Side-chain swaps in a minibinder against Photorhabdus anthranilate 1,2-dioxygenase

The target, anthranilate 1,2-dioxygenase from Photorhabdus or possibly one domain of it, has the sequence: MNRTPEFRELTLDVQWLYTLYNEFLDEGNIEQWPNFFVKDSHYRITSRENFDQNFPLSFVLCDGQKMIKDRAIALQKTVMYRRRSQCRIVSGVRLISIDDVNVYGIKACSSFAIYESLYGESSKLLVCGRSHDVIVQDDDILKFKDRVCIIDTNVIPDSMVFPI

The starting design, an 84-residue minibinder, has the sequence: MAKYIAKVYSEDGEKEYEFKSKREAYSLIADIAKKRGYFVIGSPIFFGKKAKVILVDRSDFAEYLLSGRSKRKPIIFEIEELDQ

The predicted pose of the binder on its target:
């Protein structure tokens, strides 16, 4: 079942979405970040505890692409902080369910680690965790309808304001 | 019986709410954030018996991160687990 040519092609397309998403964020192209989401999308960052207990509050909560756009604009204004580079590593991309990509979408999960290098300092692990995503096709382009990033720490780094 | 108390600071002044669970407290905050379109600042995680969550108008978010100032007063929730 999950070895069919169709399944493999879809998995590659989803992996490409994650690749582009992370590349844009790593290069500081935060203004393009909302374009990876559909209009009625949701984005949040939460802890493992909050996720496992299904608590409704998250560290970051954006309801709709408009809130994601507003967050991107605000984060661009904070670029005056200390110079840094980030490197997002995503692996273990799995398709959990595949429905009509125009209606119900694809449920996918991944593992991620983000490293941060402040100017003049060694690279350090900023955060790691899992994502649980719903991906839909919008005008022949895969986009997030729902993205939940679950971080493994309950100690929130000061730079967690940037997207995962 | 109440196990949690939240002090809420807003432009309407100071209010106090009691909750039976973390879920009830988080549900109220999440509903307010969603309805107003406010951004969450702070950690909805208890460190010991206390948690703090701040809701900020989206248009004030960058200024608040940089300076702690905002045109609209933030809504601040200070939640404490009661000793029983």
């Amino acid at each position: 079942m999950n070895r069919t040519p169709e399944f493999r092609e879809l998995t590659l397309d989803v992996q490409w979405l994650y690749t582009l998403y992370n590349e844009f964020l790593d290069e500081g192209n935060i203004e393009q970040w909302p374009n990876f989401f559909v209009k009625d999308s949701h984005y949040r960052i939460t802890s493992r505890e909050n996720f496992d207990q299904n608590f409704p509050l998250s560290f970051v909560l954006c309801d709709g692409q408009k809130m994601i756009k507003d967050r991107a604009i605000a984060l661009q204004k904070t670029v005056m902080y200390r110079r840094r580079s980030q490197c997002r590593i995503v692996s273990g991309v799995r398709l959990i369910s595949i429905d009509d990509v125009n209606v119900y979408g694809i449920k996918a999960c991944s593992s991620f680690a983000i490293y941060e290098s402040l100017y003049g300092e060694s690279s350090k692990l900023l955060v790691c965790g899992r994502s649980h995503d719903v991906i839909v096709q919008d005008d022949d382009i895969l986009k997030f309808k729902d993205r939940v990033c679950i971080i493994d720490t309950n100690v929130i780094p000061d730079s967690m304001v940037f997207p995962i | 019986m109440a196990k949690y108390i939240a002090k809420v600071y807003s432009e309407d002044g100071e209010k106090e709410y009691e909750f039976k669970s973390k879920r009830e407290a988080y549900s109220l905050i999440a509903d307010i954030a969603k309805k107003r379109g406010y951004f969450v600042i702070g950690s909805p995680i208890f460190f010991g018996k206390k948690a703090k969550v701040i809701l900020v108008d989206r248009s004030d978010f960058a200024e608040y991160l940089l300076s702690g100032r905002s045109k609209r007063k933030p809504i601040i929730f200070e939640i404490e687990e009661l000793d029983q």

The site centres on the target segment from Phe55 to Phe59 and a helix carrying Met67, Asp70, Arg71 and Ala74. The binder meets the segment with its first helix and a loop, and the target helix with its third strand and second helix. All structures and outcomes here are computed predictions, and binding has not been measured. Each round alters the parent, meaning the best design so far, and is compared with it. Swapped residues always belong to the binder.

Round 1 swaps Lys34 to His and Phe61 to Val. Lys34 grazes target Asp63, while Phe61, in the second helix, rests on target Arg71 and Ala74. Predicted affinity is far lower. The binder cannot be placed reliably, so its new contacts are unknown, but valine may be too small to replace the ring.

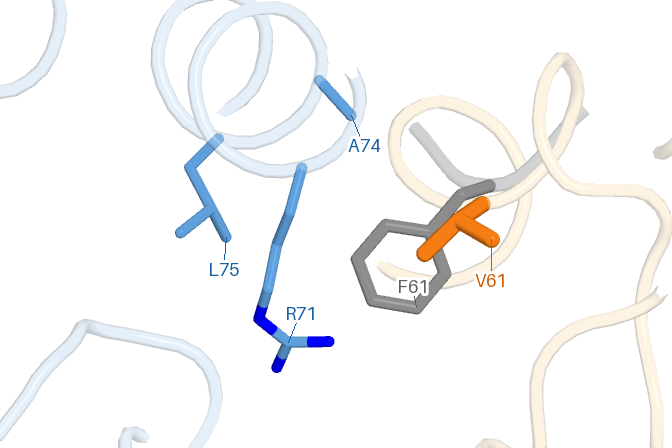
Phe61 to Val, overlaid on the parent's pose near target Arg71, Ala74 and Leu75, with the old side chain gray, the new one orange and target residues blue. Only one of the repeated predictions is pictured each time, with dashes for its possible hydrogen bonds; the description keeps to bonds found in a majority of the models.

Round 2 combines Arg23 to Val, Pro44 to Thr and Leu66 to Tyr. Arg23 hydrogen-bonds to the backbone of target Gln53 and Asn54 and leans on Phe55. Pro44 covers target Leu57, Ser58 and Phe59, and Leu66 meets target Thr78 and Tyr81. The set is predicted to weaken binding greatly, and no dependable complex emerges. Valine cannot supply arginine's hydrogen bonds, although any of the swaps could be responsible.

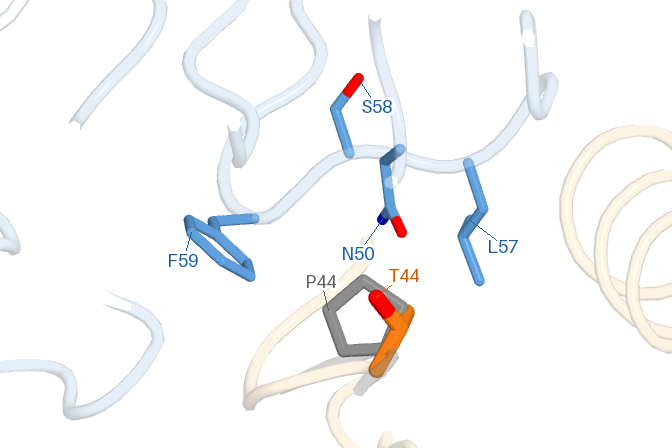
Pro44 to Thr, overlaid on the parent's pose near target Asn50, Leu57, Ser58 and Phe59.

In round 3 the swaps are Leu65 to Trp and Leu66 to Tyr. Both leucines touch target Thr78, with the first also reaching Val161 and the second Tyr81. The variant is expected to be a weaker binder. Its placement is uncertain, perhaps because adjacent aromatic rings crowd this edge of the site.

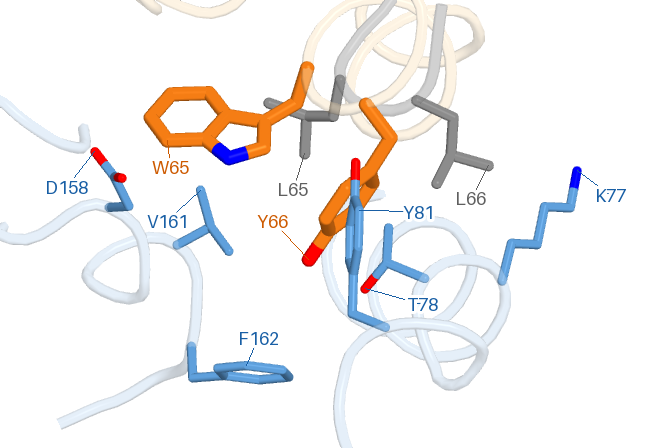
Leu65 to Trp and Leu66 to Tyr, overlaid on the parent's pose near target Thr78, Tyr81 and Val161.

Round 4 changes Val40 to Ala, Pro44 to Leu and Ile45 to Gln. Val40 brushes the target stretch from Leu57 to Phe59, where Pro44 sits, and Ile45 contacts target Phe59 and Asn154. These swaps are expected to hurt. There is no trustworthy model of the contacts, but losing proline's rigidity could loosen the binder loop.

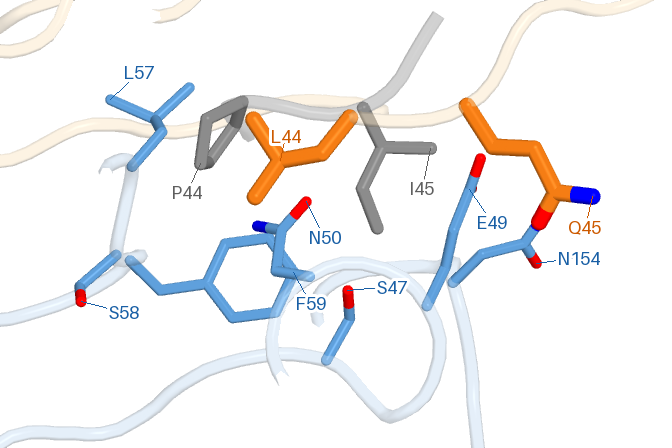
Pro44 to Leu and Ile45 to Gln beside target Leu57, Ser58, Phe59 and Asn154.

Round 5 brings Ile29 to Val, Lys34 to Arg and Tyr38 to Phe. Ile29 lies against target Leu57, while Lys34 and Tyr38 skim target Asp63 and Met67, respectively. Predicted affinity is essentially unchanged, and the starting design remains the parent. Val29 and Phe38 preserve the old contacts, as might be expected of conservative swaps. Arg34 forms a salt bridge with target Asp63 and binder Val40 settles on target Phe59, with no evident net benefit.

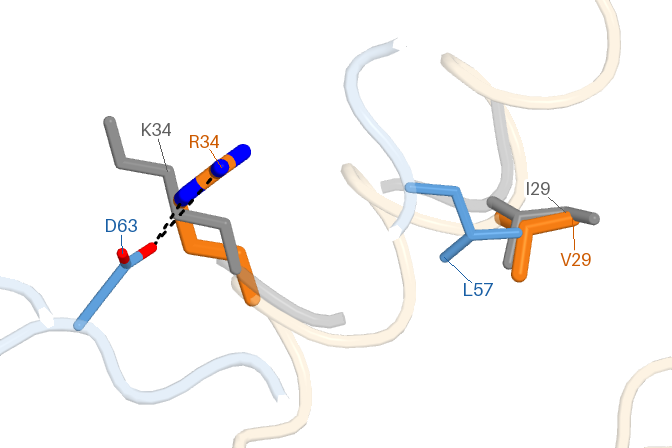
Ile29 to Val and Lys34 to Arg beside target Leu57 and Asp63.

Round 6 swaps Lys34 to Pro, Arg58 to Ile and Leu66 to Pro. Arg58 pairs with target Asp70 and touches Met67, but lies near the like charge of target Lys66. Lys34 borders target Asp63, and Leu66 contacts target Thr78 and Tyr81. A much weaker binder is expected, with no reliable placement. Both prolines fall in helices, which they may distort, and isoleucine cannot form the salt bridge.

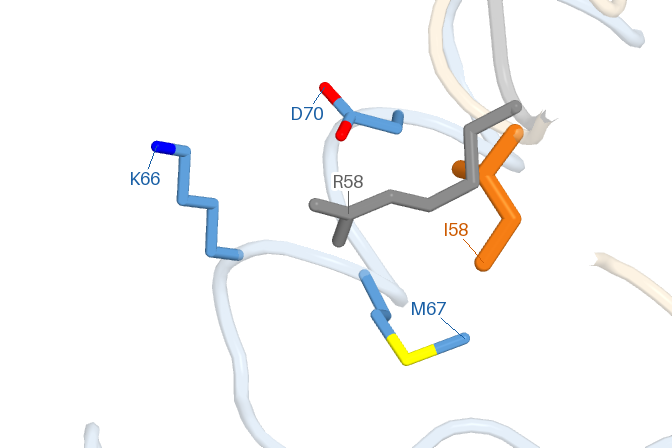
Arg58 to Ile, overlaid on the parent's pose near target Lys66, Met67 and Asp70.

Round 7 joins Arg23 to Val with Ile29 to Leu and Phe39 to Thr. Arg23 engages target Gln53 through Phe55, Ile29 touches target Leu57, and Phe39 extends from the third strand onto target Met67, Asp70 and Arg71. The combination is expected to hurt badly. The complex is unresolved, plausibly because both the arginine's hydrogen bonds and a broad aromatic contact are removed.

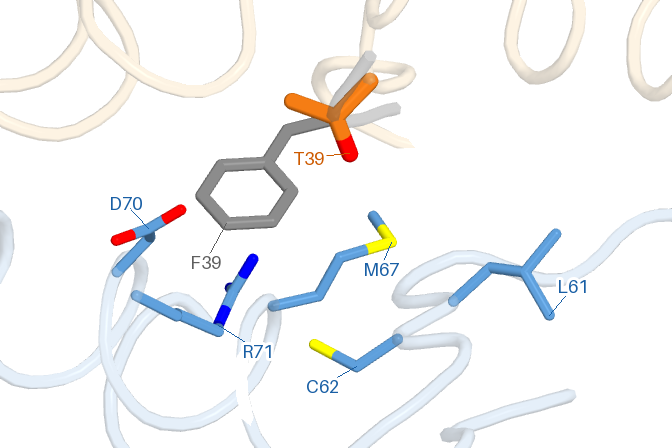
Phe39 to Thr, overlaid on the parent's pose near target Met67, Asp70 and Arg71.

Round 8 makes the swaps Ala30 to Gly, Lys34 to Tyr and Phe47 to Trp. Ala30 sits on target Pro56, whereas Lys34 and Phe47 make only glancing contact with target Asp63 and Asn154, respectively. Predicted affinity is much lower, and the binder finds no convincing position. Glycine may destabilize the first helix while removing a small nonpolar contact, but its effect is not isolated.

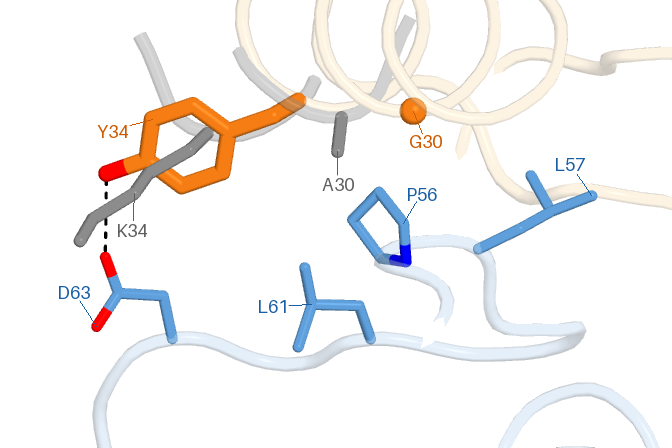
Lys34 to Tyr and Ala30 to Gly beside target Pro56, Leu57, Leu61 and Asp63.

Round 9 pairs Phe39 to Trp with Phe47 to Ile. Phe39 covers target Met67, Asp70 and Arg71, and Phe47 just reaches target Asn154. The pair is predicted to strengthen binding, and the variant becomes the parent. Trp39 lies on target Arg71 and Ala74, while Ile47 has no persistent partner. Binder Pro44, Arg58 and Phe61 lose contact with target Ser58, Met67 and Ala74, respectively. The larger ring may compensate by covering the target helix more effectively.

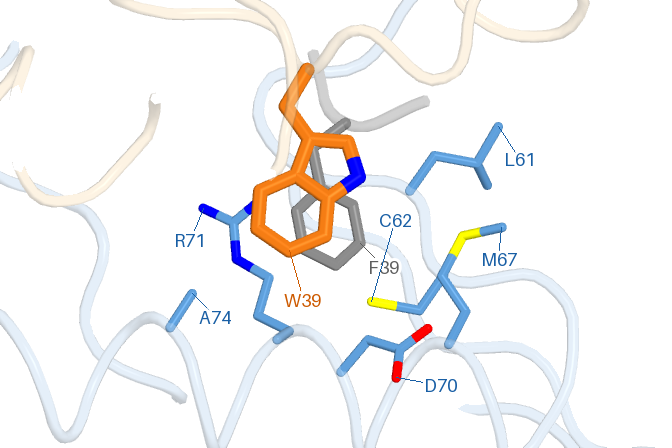
Phe39 to Trp beside target Met67, Asp70, Arg71 and Ala74.

Round 10 makes a single swap, Trp39 to Val, replacing the ring that lies on target Arg71 and Ala74. This is predicted to weaken binding sharply. No credible complex results, suggesting that a short, branched side chain cannot span the gap to the target helix.

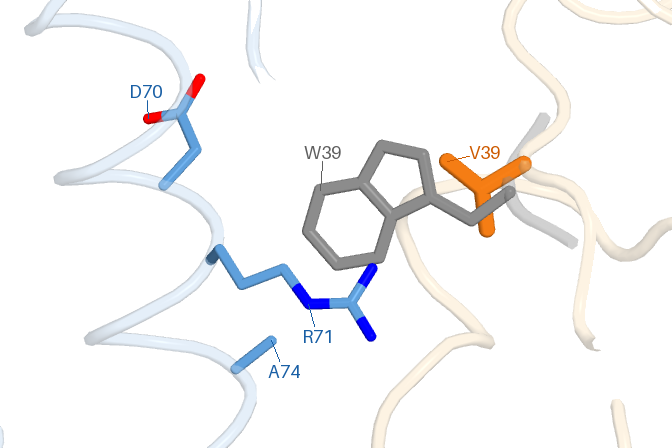
Trp39 to Val, overlaid on the parent's pose near target Asp70, Arg71 and Ala74.

Round 11 swaps Ile45 to Asn in the binder loop, where isoleucine contacts target Phe59 and Asn154. Predicted affinity is higher, and the swap is carried forward. Asn45 stays against target Asn154 and hydrogen-bonds to target Ser47 and Asn50. Binder Ser43 gains a hydrogen bond to the backbone of target Asn154, and binder Val40 closes on target Leu57. The amide probably satisfies polar groups that isoleucine cannot.

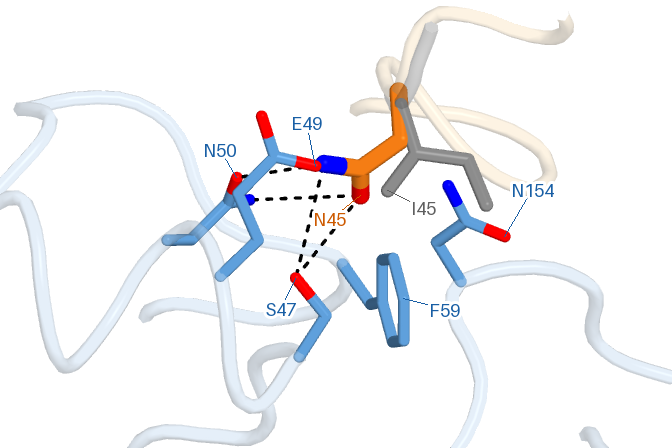
Ile45 to Asn beside target Ser47, Asn50, Phe59 and Asn154.

Round 12 changes Trp39 to Phe, in a parent whose tryptophan touches target Asp70, Arg71 and Ala74. The swap is expected to hurt. Phe39 trades target Ala74 for Met67, and binder Val40 slips off target Leu57, although binder Asn45 and Arg58 gain contacts. This isolated comparison favors tryptophan in this parent, possibly for its reach along the target helix.

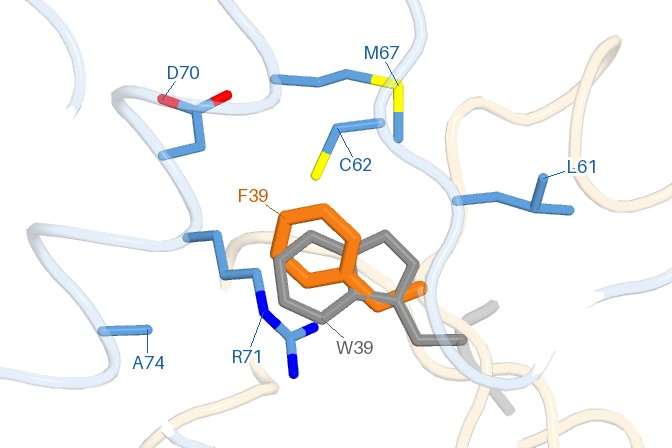
Trp39 to Phe beside target Met67, Asp70, Arg71 and Ala74.

Round 13 combines Asp12 to Glu with Trp39 to Phe. Asp12 is a loop residue without a regular target partner, and Trp39 covers target Asp70, Arg71 and Ala74. Predicted affinity is lower. Glu12 makes no lasting contact, Phe39 again shifts to target Met67, and binder Val40 again leaves target Leu57. A salt bridge between binder Lys22 and target Glu49 also disappears. Given round 12, the smaller ring is the likelier cause.

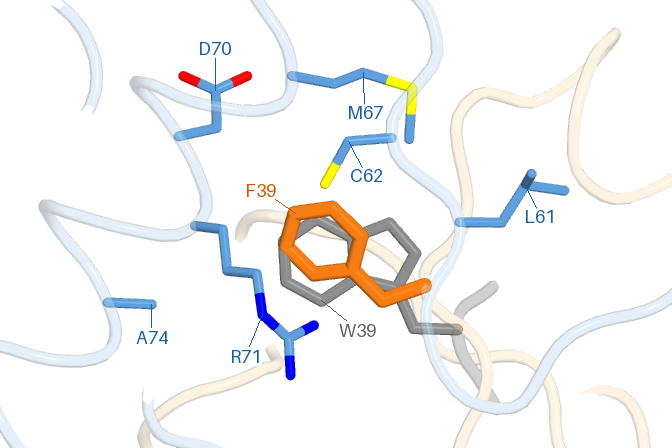
Trp39 to Phe among target Leu61, Met67, Asp70, Arg71 and Ala74.

Round 14 swaps Tyr38 to Trp and Arg58 to Pro. Tyr38 now has no consistent target contact, while Arg58 retains its salt bridge with target Asp70. The variant is expected to be a stronger binder and becomes the parent. Neither new residue holds on to the target, and binder Val40 and Leu66 lose target Leu57 and Thr78, respectively. The contacts do not explain the gain.

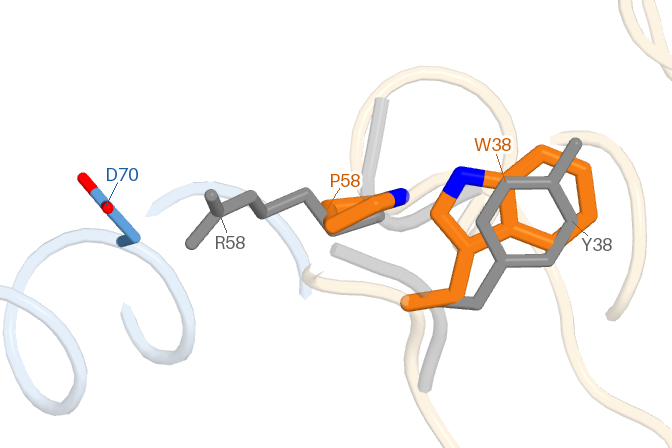
Arg58 to Pro and Tyr38 to Trp, shown with target Asp70.

Round 15 changes Tyr26 to Ile and Phe61 to Glu. Tyr26, in the first helix, spreads across target Phe55, Pro56 and Leu57, and Phe61 leans on target Arg71. The pair is predicted to weaken binding severely, leaving the binder's position undetermined. Losing both aromatic surfaces probably costs more than any attraction between glutamate and the target arginine could repay.

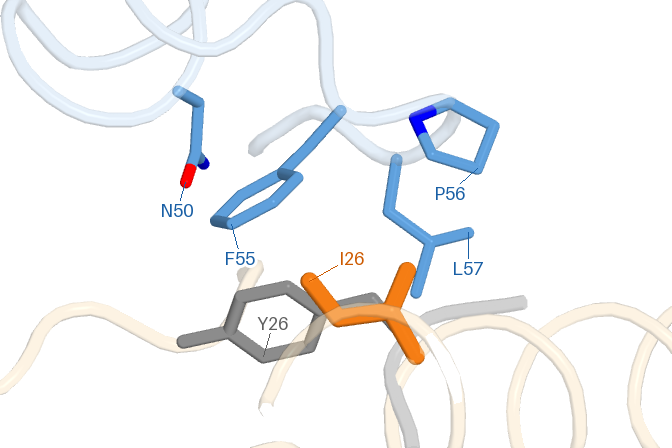
Tyr26 to Ile beside target Asn50, Phe55, Pro56 and Leu57.

Round 16 combines Trp39 to Phe, Val40 to Ile and Ala51 to Leu. Trp39 contacts target Asp70, Arg71 and Ala74, Val40 skims target Leu57 through Phe59, and Ala51, in the fourth strand, has no stable partner. Predicted affinity is far higher, and all three swaps are kept. Phe39 covers target Met67, Asp70 and Arg71, Ile40 extends its light contact to target Leu61, and Leu51 grazes target Leu57. Binder Lys34 now meets target Leu61, while binder Pro44 regains target Ser58 and makes a backbone hydrogen bond to target Asn50. Binder Lys22, Phe46 and Val53 lose contacts. Since Phe39 alone is unfavorable in an earlier parent, the larger aliphatic residues may drive the gain by reseating the binder, but no variant separates them.

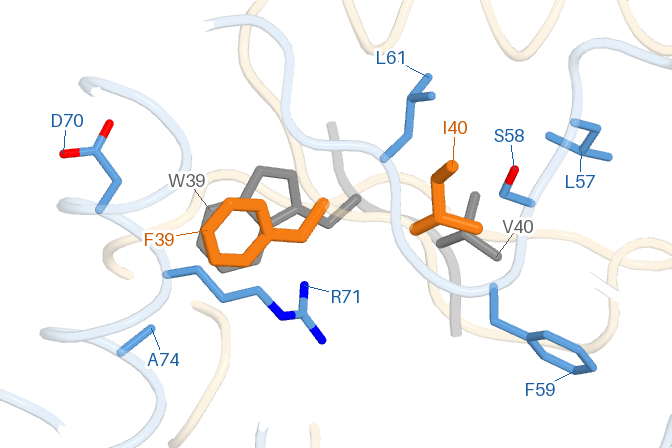
Trp39 to Phe and Val40 to Ile beside target Leu57, Phe59, Leu61, Asp70 and Arg71.

The round 16 design is the best overall, with predicted affinity far above the start and a confidently modelled interface. It carries Trp38, Ile40, Asn45, Ile47, Leu51 and Pro58, with position 39 back at phenylalanine.

Its sequence is: MAKYIAKVYSEDGEKEYEFKSKREAYSLIADIAKKRGWFIIGSPNFIGKKLKVILVDPSDFAEYLLSGRSKRKPIIFEIEELDQ

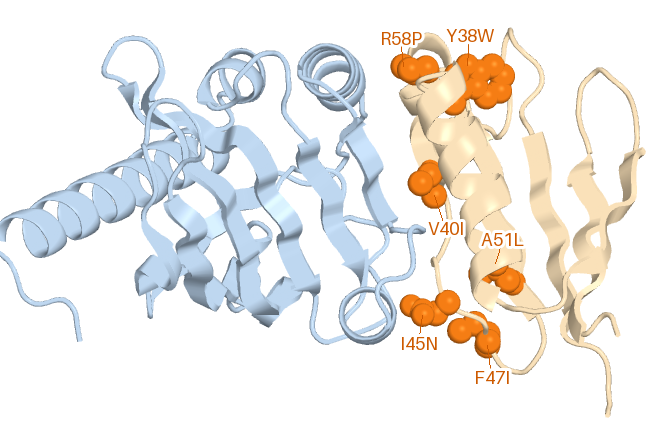
The final complex, with the target pale blue, the binder pale orange and side chains that differ from the start as orange spheres.

Against this target, the predictions favor a binder that surrounds the segment from Phe55 to Phe59 with largely nonpolar surface, supplied here by binder Tyr26, Ile29, Ala30 and Pro44. Valine appears tolerable at position 29, and larger aliphatic residues at 40 and 51 are favored in combination with Phe39. Binder position 39 calls for an aromatic ring against target Asp70 and Arg71, and the better ring may depend on its neighbours. At the polar rim, the favored design has binder Asn45 hydrogen-bonding to target Ser47, Glu49 and Asn50, binder Arg23 and Ser43 holding the target backbone, and binder Lys22 pairing with target Glu49. Salt bridges to target Asp63 and Asp70 appear dispensable.

The predictions most clearly disfavor a small side chain at binder position 39. On the less direct evidence of combined swaps, they also argue against removing Arg23, Pro44 or the rings at 26 and 61, placing bulky aromatics at both 65 and 66, and introducing glycine at 30 or proline at 34 and 66.